A leucine, set in a helix just after an aspartate and a serine, is the landmark of this site on the target, a carrier domain-containing protein. The binder is a helical minibinder of 77 residues. Every structure and binding outcome here is computed, and none has been checked by experiment.

Target sequence: MSDIESRIADTMLAKLRERDASLGPDDLGRPVADLDLDSLDLVELHQQLEQELQVKGDLRETAGFAFLDEFSTYFVKLASRG

Starting binder: PSSLSMSEVKEEIKELLRELFPGSPTAEKYIKIIEEASPAAEELLSELLEKLEEADDIIDAASATVNVISQVEEAEQ

Structure prediction before any mutation:
């Protein structure tokens, strides 16, 4: 796992664990709907990842993701550009 | 209108957030931050209320909320 992928996974897991401390890395592949995440949660996550990685993404893209691991694929690409 | 008191602005934001994000634990977290905000945050909260009233969709409303709450938290540091 790359350093960028590791930082993304840690950020996502920390956010999920604010609600349910029993969640682990295997839960990062679950559907957004199964984790009871709403639009505020996804926007908050998007902006936390932007801040962690110092990149600017497109909320219209990430707000439509059905799975959390789509965030990882998206932000790895953003952080790798440049 | 523009002459709302800070407590009236806080109350209107709280009602809008609960309407837009019903049952959201994150929305309730933000409402607590808004309720506890000092008078120094008055302009930021007025901006949030305006943005929520003008929002085109739920993504705009969520973005405005997350952005302004972040600034309120910074102002309270």
């Amino acid at each position: 796992m790359s350093d960028i992928e590791s930082r993304i996974a840690d950020t996502m897991l920390a956010k999920l664990r604010e609600r349910d401390a029993s969640l682990g890395p295997d839960d990062l592949g679950r559907p957004v709907a199964d984790l009871d995440l709403d639009s505020l949660d996804l926007v908050e996550l998007h902006q936390q990842l932007e801040q962690e990685l110092q990149v600017k993404g497109d909320l219209r893209e990430t707000a439509g993701f059905a799975f959390l691991d789509e965030f990882s694929t998206y932000f790895v690409k953003l952080a790798s550009r440049g | 209108p523009s002459s709302l008191s800070m407590s009236e602005v806080k109350e209107e934001i709280k009602e809008l957030l609960r309407e837009l994000f019903p049952g959201s634990p994150t929305a309730e977290k933000y409402i607590k931050i808004i309720e506890e905000a000092s008078p120094a945050a008055e302009e930021l909260l007025s901006e949030l209320l305006e943005k929520l009233e003008e929002a085109d969709d739920i993504i705009d409303a969520a973005s405005a909320t997350v952005n302004v709450i972040s600034q309120v938290e910074e102002a309270e540091q």

That leucine is target L40, and the binder surrounds it with F21 from a loop, T26 and Y30 from helix 2, and A62 and T65 from helix 4. Binder S24 and T26 hydrogen-bond to target D38 and D41, while K29 and Y30 engage target E44. Further along, binder V66 rests on target V43, E44 and Q47, and binder D57, I59 and D60 gather around target R60. The starting design is the current lead until a candidate beats it.

Benchmarked against the current lead, F21H+A27P ranks lower for predicted binding. Binder H21 still sits against target L40, and P27 packs there more closely than the alanine did. Histidine is a more polar partner for a leucine, however, and proline may strain helix 2, so either swap could be responsible.

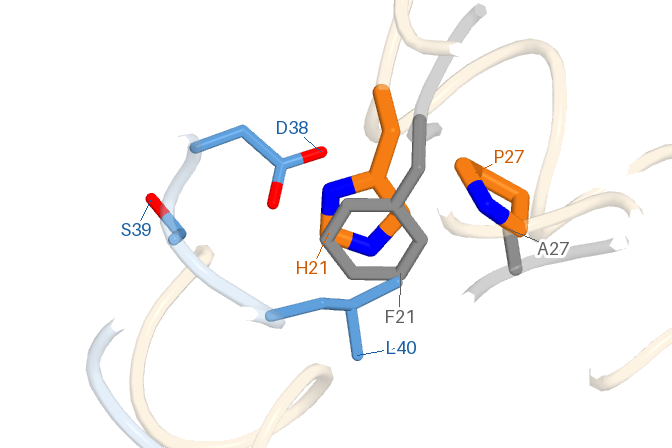
F21H+A27P near target D38, S39 and L40, with old side chains in gray, new ones in orange and target residues in blue. These views use one predicted model apiece and draw its polar contacts as dashes; the text counts only contacts that most of the models share.

If you make I59E+S63L+V66N, predicted binding drops sharply. All three lie in helix 4. L63 picks up target L59, but E59 gives up the isoleucine's packing on target R60 and A63, N66 keeps only V43, and binder D57 loses its salt bridge to R60. Putting polar groups where hydrophobic ones were packed is the likely cost.

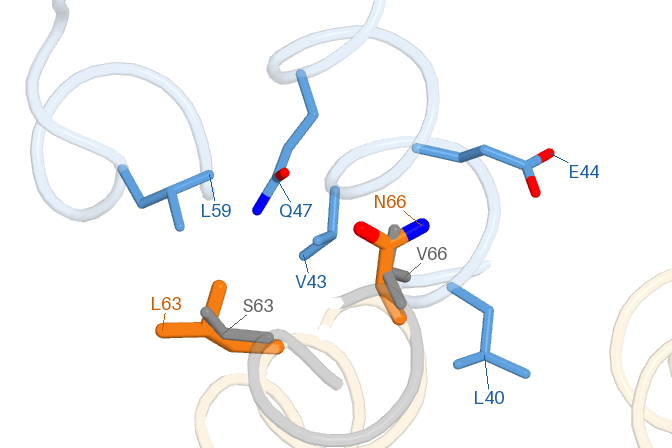
V66N and S63L with target L40, V43, E44, Q47 and L59.

For F21V+T26S+K29R, the computed call is worse. V21 and S26 keep their predecessors' contacts, but both are smaller and probably cover target L40 less well; binder A62 also slips off it. R29 preserves the salt bridge to target E44 while coming close to the like-charged K15.

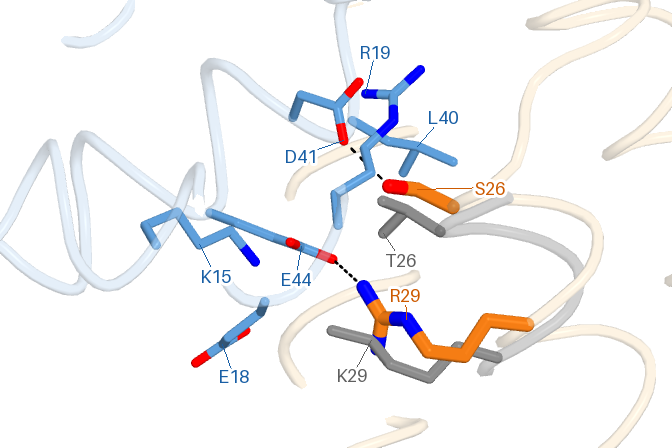
T26S and K29R with target K15, L40, D41 and E44.

Computationally, the binder carrying T26S+I59L+A62L binds far less favorably than the current lead. The complex has no reliable placement, so there are no new contacts to read. A62 had fitted against target S39, L40 and V43, and a leucine may be too big there, but that is a guess.

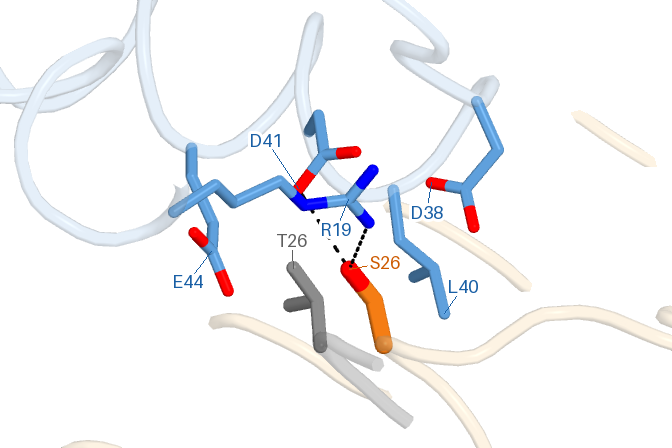
T26S with target R19, D38, L40, D41 and E44.

Introducing K29F+I58S decreases predicted affinity. Phenylalanine cannot replace the salt bridge from binder K29 to target E44 and finds no stable partner of its own. S58 drops the isoleucine's faint contact with target S39. The lost charge pair seems the larger sacrifice.

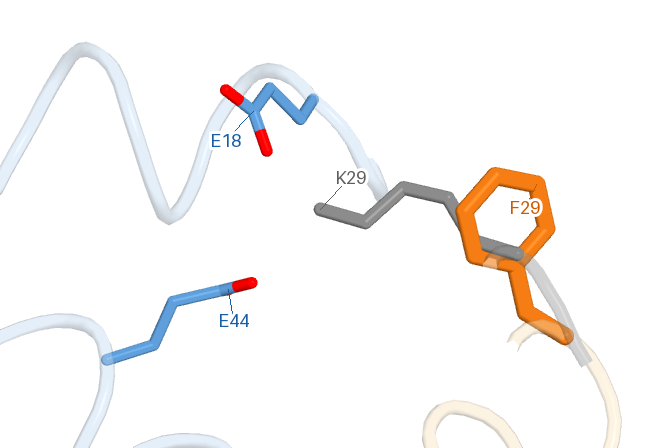
K29F with target E18 and E44.

Set against the current lead, Y30R+I58V ranks far lower in the prediction. Binder Y30 did two jobs, laying its ring on target L40 and hydrogen-bonding to E44. R30 forms a salt bridge to E44 but leaves L40, and K29 loses its own bridge, so the arginine appears merely to displace a neighbor. V58, meanwhile, no longer grazes target S39.

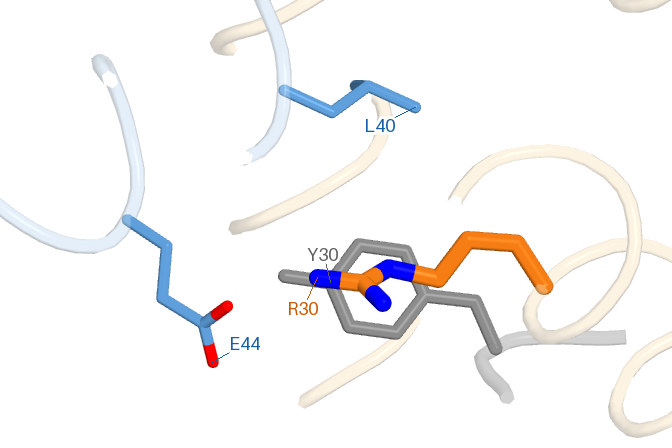
Y30R with target L40 and E44.

Make E50R+I59L+S63Q, and predicted binding goes up. Binder L59 keeps the packing on target R60 and A63 and also reaches the target's own L59. Q63 settles against that same leucine, which the serine only brushed, although binder A62 loses target V43. Position 50, in helix 3, makes no stable contact before or after. Fuller coverage of target L59 plausibly explains the gain, and this candidate becomes the current lead with all three swaps.

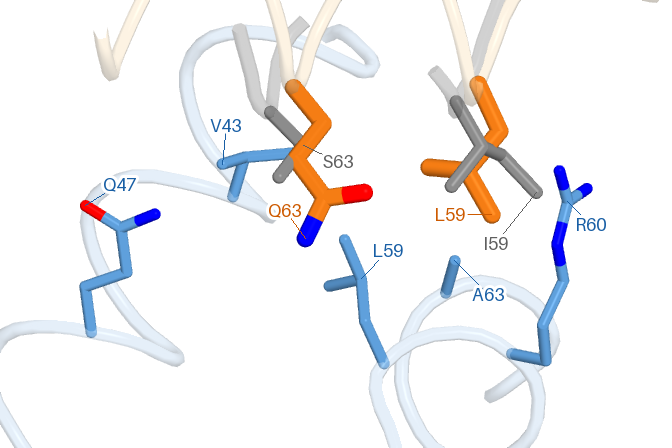
I59L and S63Q with target V43, Q47, L59, R60 and A63.

With P1N+V9A+K29R, the computed call is no real difference, and the current lead stays. Binder positions 1 and 9 are away from the interface. R29 again pairs with target E44 and approaches K15. Arginine thus looks acceptable here, which shifts suspicion for the earlier loss toward F21V or T26S.

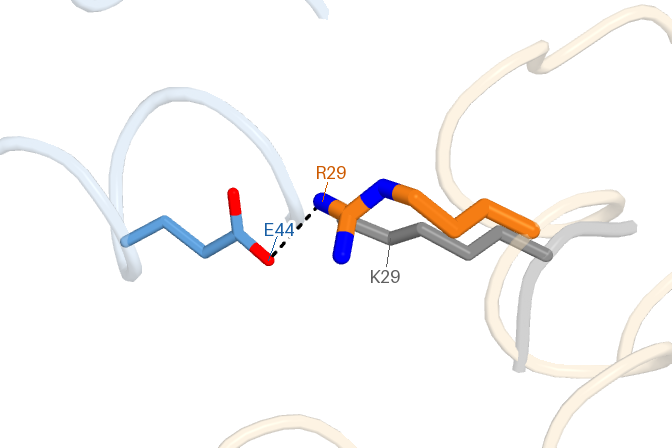
K29R with target E44.

The binder carrying I58L+V66D is modelled to bind much more weakly than the current lead. L58 brushes target S39 just as isoleucine does. In the current lead, V66 packs on target L40, V43 and E44, whereas D66 retains only V43 and brings its negative charge near E44. Lost hydrophobic contact and repulsion together are the probable cause.

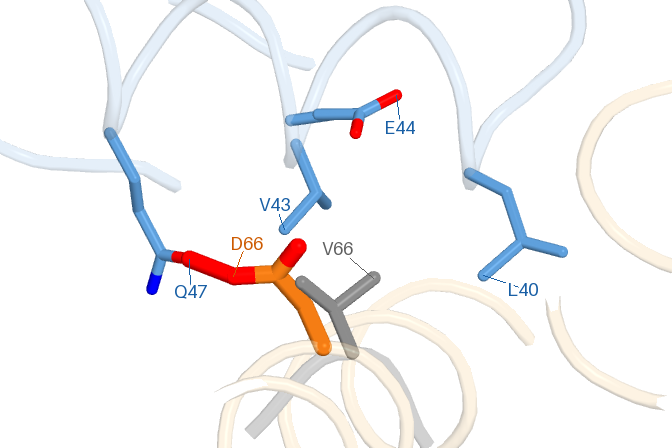
V66D with target L40, V43, E44 and Q47.

Introducing I58H+S70N increases predicted affinity. H58 is still only in glancing contact with target S39. In helix 4, binder S70 had no stable partner, and the longer asparagine now hydrogen-bonds to target Q47. That amide pairing is the likelier source of the gain, though the swaps were not tested separately. Both carry forward into the current lead.

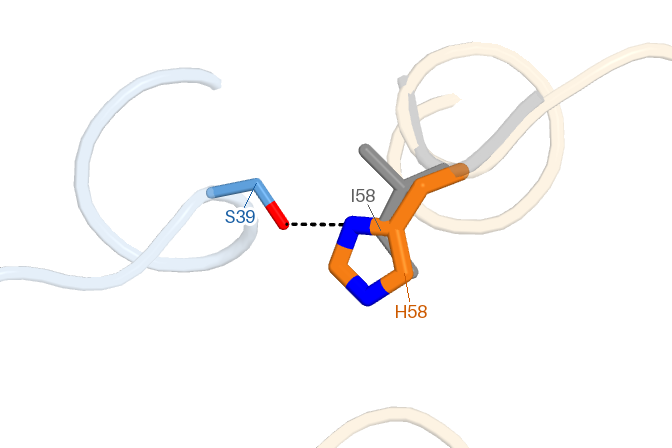
I58H with target S39.

Benchmarked against this current lead, P25R+A27W+H58N ranks far lower for predicted binding. Binder P25, in helix 2, packed on target R19; the arginine finds a salt bridge to target D36 but places its charge beside R19. W27 adds bulk while only skimming L40, and N58 loses touch with S39. Repulsion and a poorly accommodated tryptophan could both contribute.

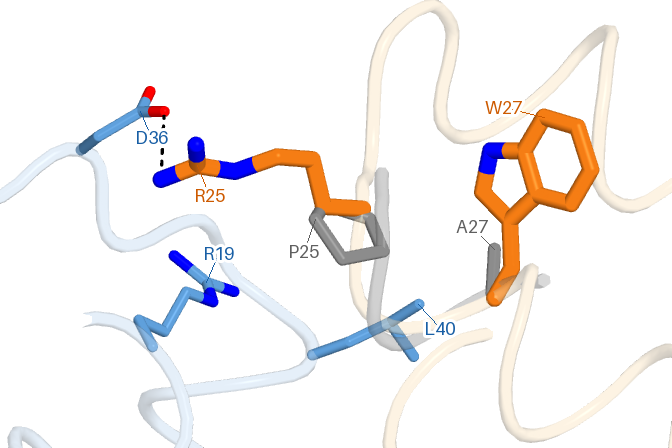
P25R and A27W with target R19, D36 and L40.

If you make L59E+A62M, predicted binding falls steeply. Binder E59 still lies against target R60, but forms no salt bridge and loses target L59 and A63. M62 extends the alanine's contact with S39 to L40 and V43, and binder V66 gains Q47, yet binder T65 comes off L40. The larger residue may be shifting helix 4 out of its seat.

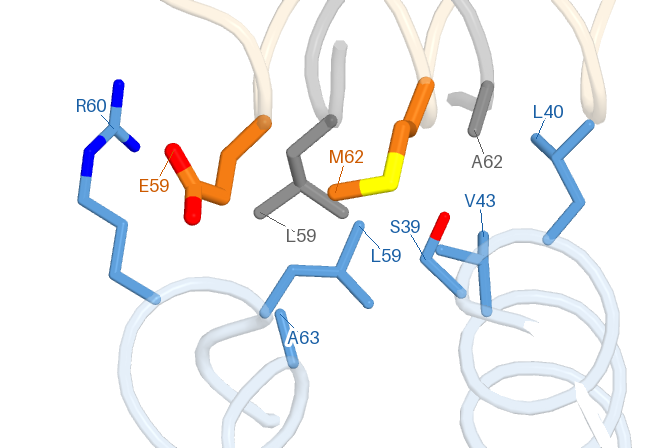
L59E and A62M with target S39, L40, V43, L59, R60 and A63.

For K29R+L59Q+A62K, the computed call is much worse. R29 keeps the bridge to target E44, but Q59 makes only glancing contacts where the leucine packed firmly. K62 behaves like the methionine, reaching target L40 and V43 while binder T65 loses L40 and V66 gains Q47. Even without a charge, a polar residue seems a poor fit at 59, though the lysine may share the blame.

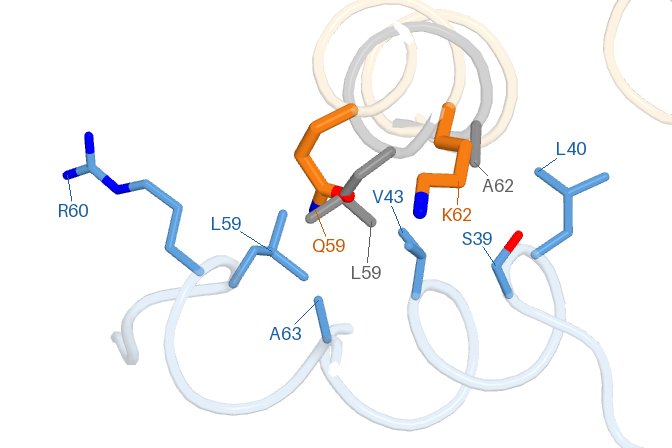
L59Q and A62K with target S39, L40, V43, L59, R60 and A63.

Computationally, the binder with E8D+K29R binds comparably to the current lead, which is kept. Position 8, in helix 1, has no stable contact with the target either way. R29 holds target E44 despite nearby K15, again suggesting that either positive side chain will serve.

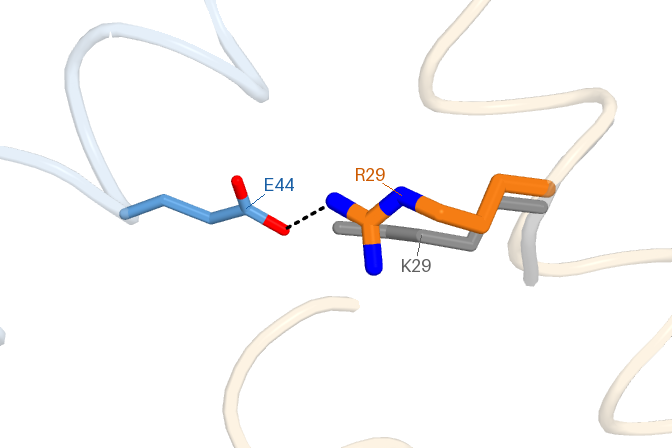
K29R with target E44.

Introducing F21Y+A62E+V66P greatly decreases predicted affinity. Y21 still packs on target L40 and E62 on S39, but P66 keeps only V43, and binder T65 once more leaves L40. A proline within helix 4 removes a backbone hydrogen bond and may distort it, and the glutamate brings bulk and charge to a close-fitting spot. The tyrosine cannot be judged in such company.

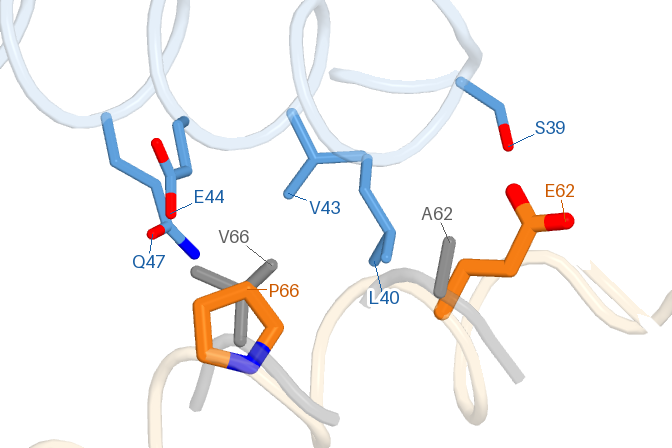
V66P and A62E with target S39, L40, V43, E44 and Q47.

Compared with the current lead, P25E+K29R+Q63M ranks about equally for predicted binding and is not carried forward. E25 trades the proline's packing on target R19 for a salt bridge, and R29 keeps E44. M63 packs on target L59 as the glutamine did, while binder L59 loses that contact. These exchanges may be individually neutral or may cancel out.

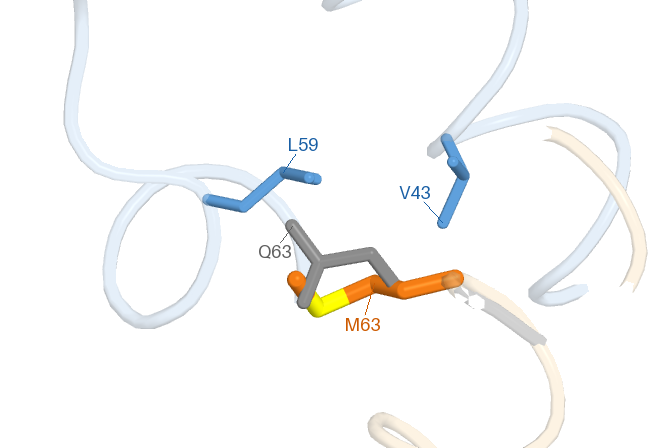
Q63M with target V43 and L59.

The best design overall is the starting binder with E50R+I58H+L59 in place of I59+S63Q+S70N, that is, the two accepted candidates combined. It is predicted to bind far better than the start, and its modelled interface is confident, with binder N67 and N70 both hydrogen-bonding to target Q47.

Final binder: PSSLSMSEVKEEIKELLRELFPGSPTAEKYIKIIEEASPAAEELLSELLRKLEEADDHLDAAQATVNVINQVEEAEQ

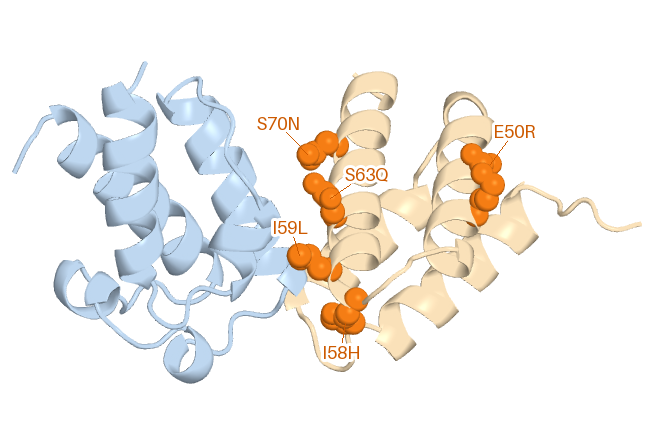
The whole final complex, with the target in pale blue, the binder in pale orange and side chains that differ from the start as orange spheres.

What the predictions favor is a close hydrophobic fit over target L40 and V43, edged with polar partners. On the binder, that means aromatic F21 and Y30, threonines at 26 and 65, a small alanine at 62 and valine at 66. Target L59, R60 and A63 appear to want a leucine at binder 59, with glutamine or methionine at 63 beside it. Around the rim, the favored design keeps a positive residue at 29 for target E44, aspartates at 57 and 60 for R60, S24 for D38, and asparagines at 67 and 70 for Q47. Proline or glutamate at 25 can face target R19.

The predictions disfavor polar or charged residues at binder 59 and 66, anything large at 62, new prolines within the contacting helices, and like charges facing target R19 or E44. Since every swap came with others, these preferences are inferences, firmest where several candidates point the same way.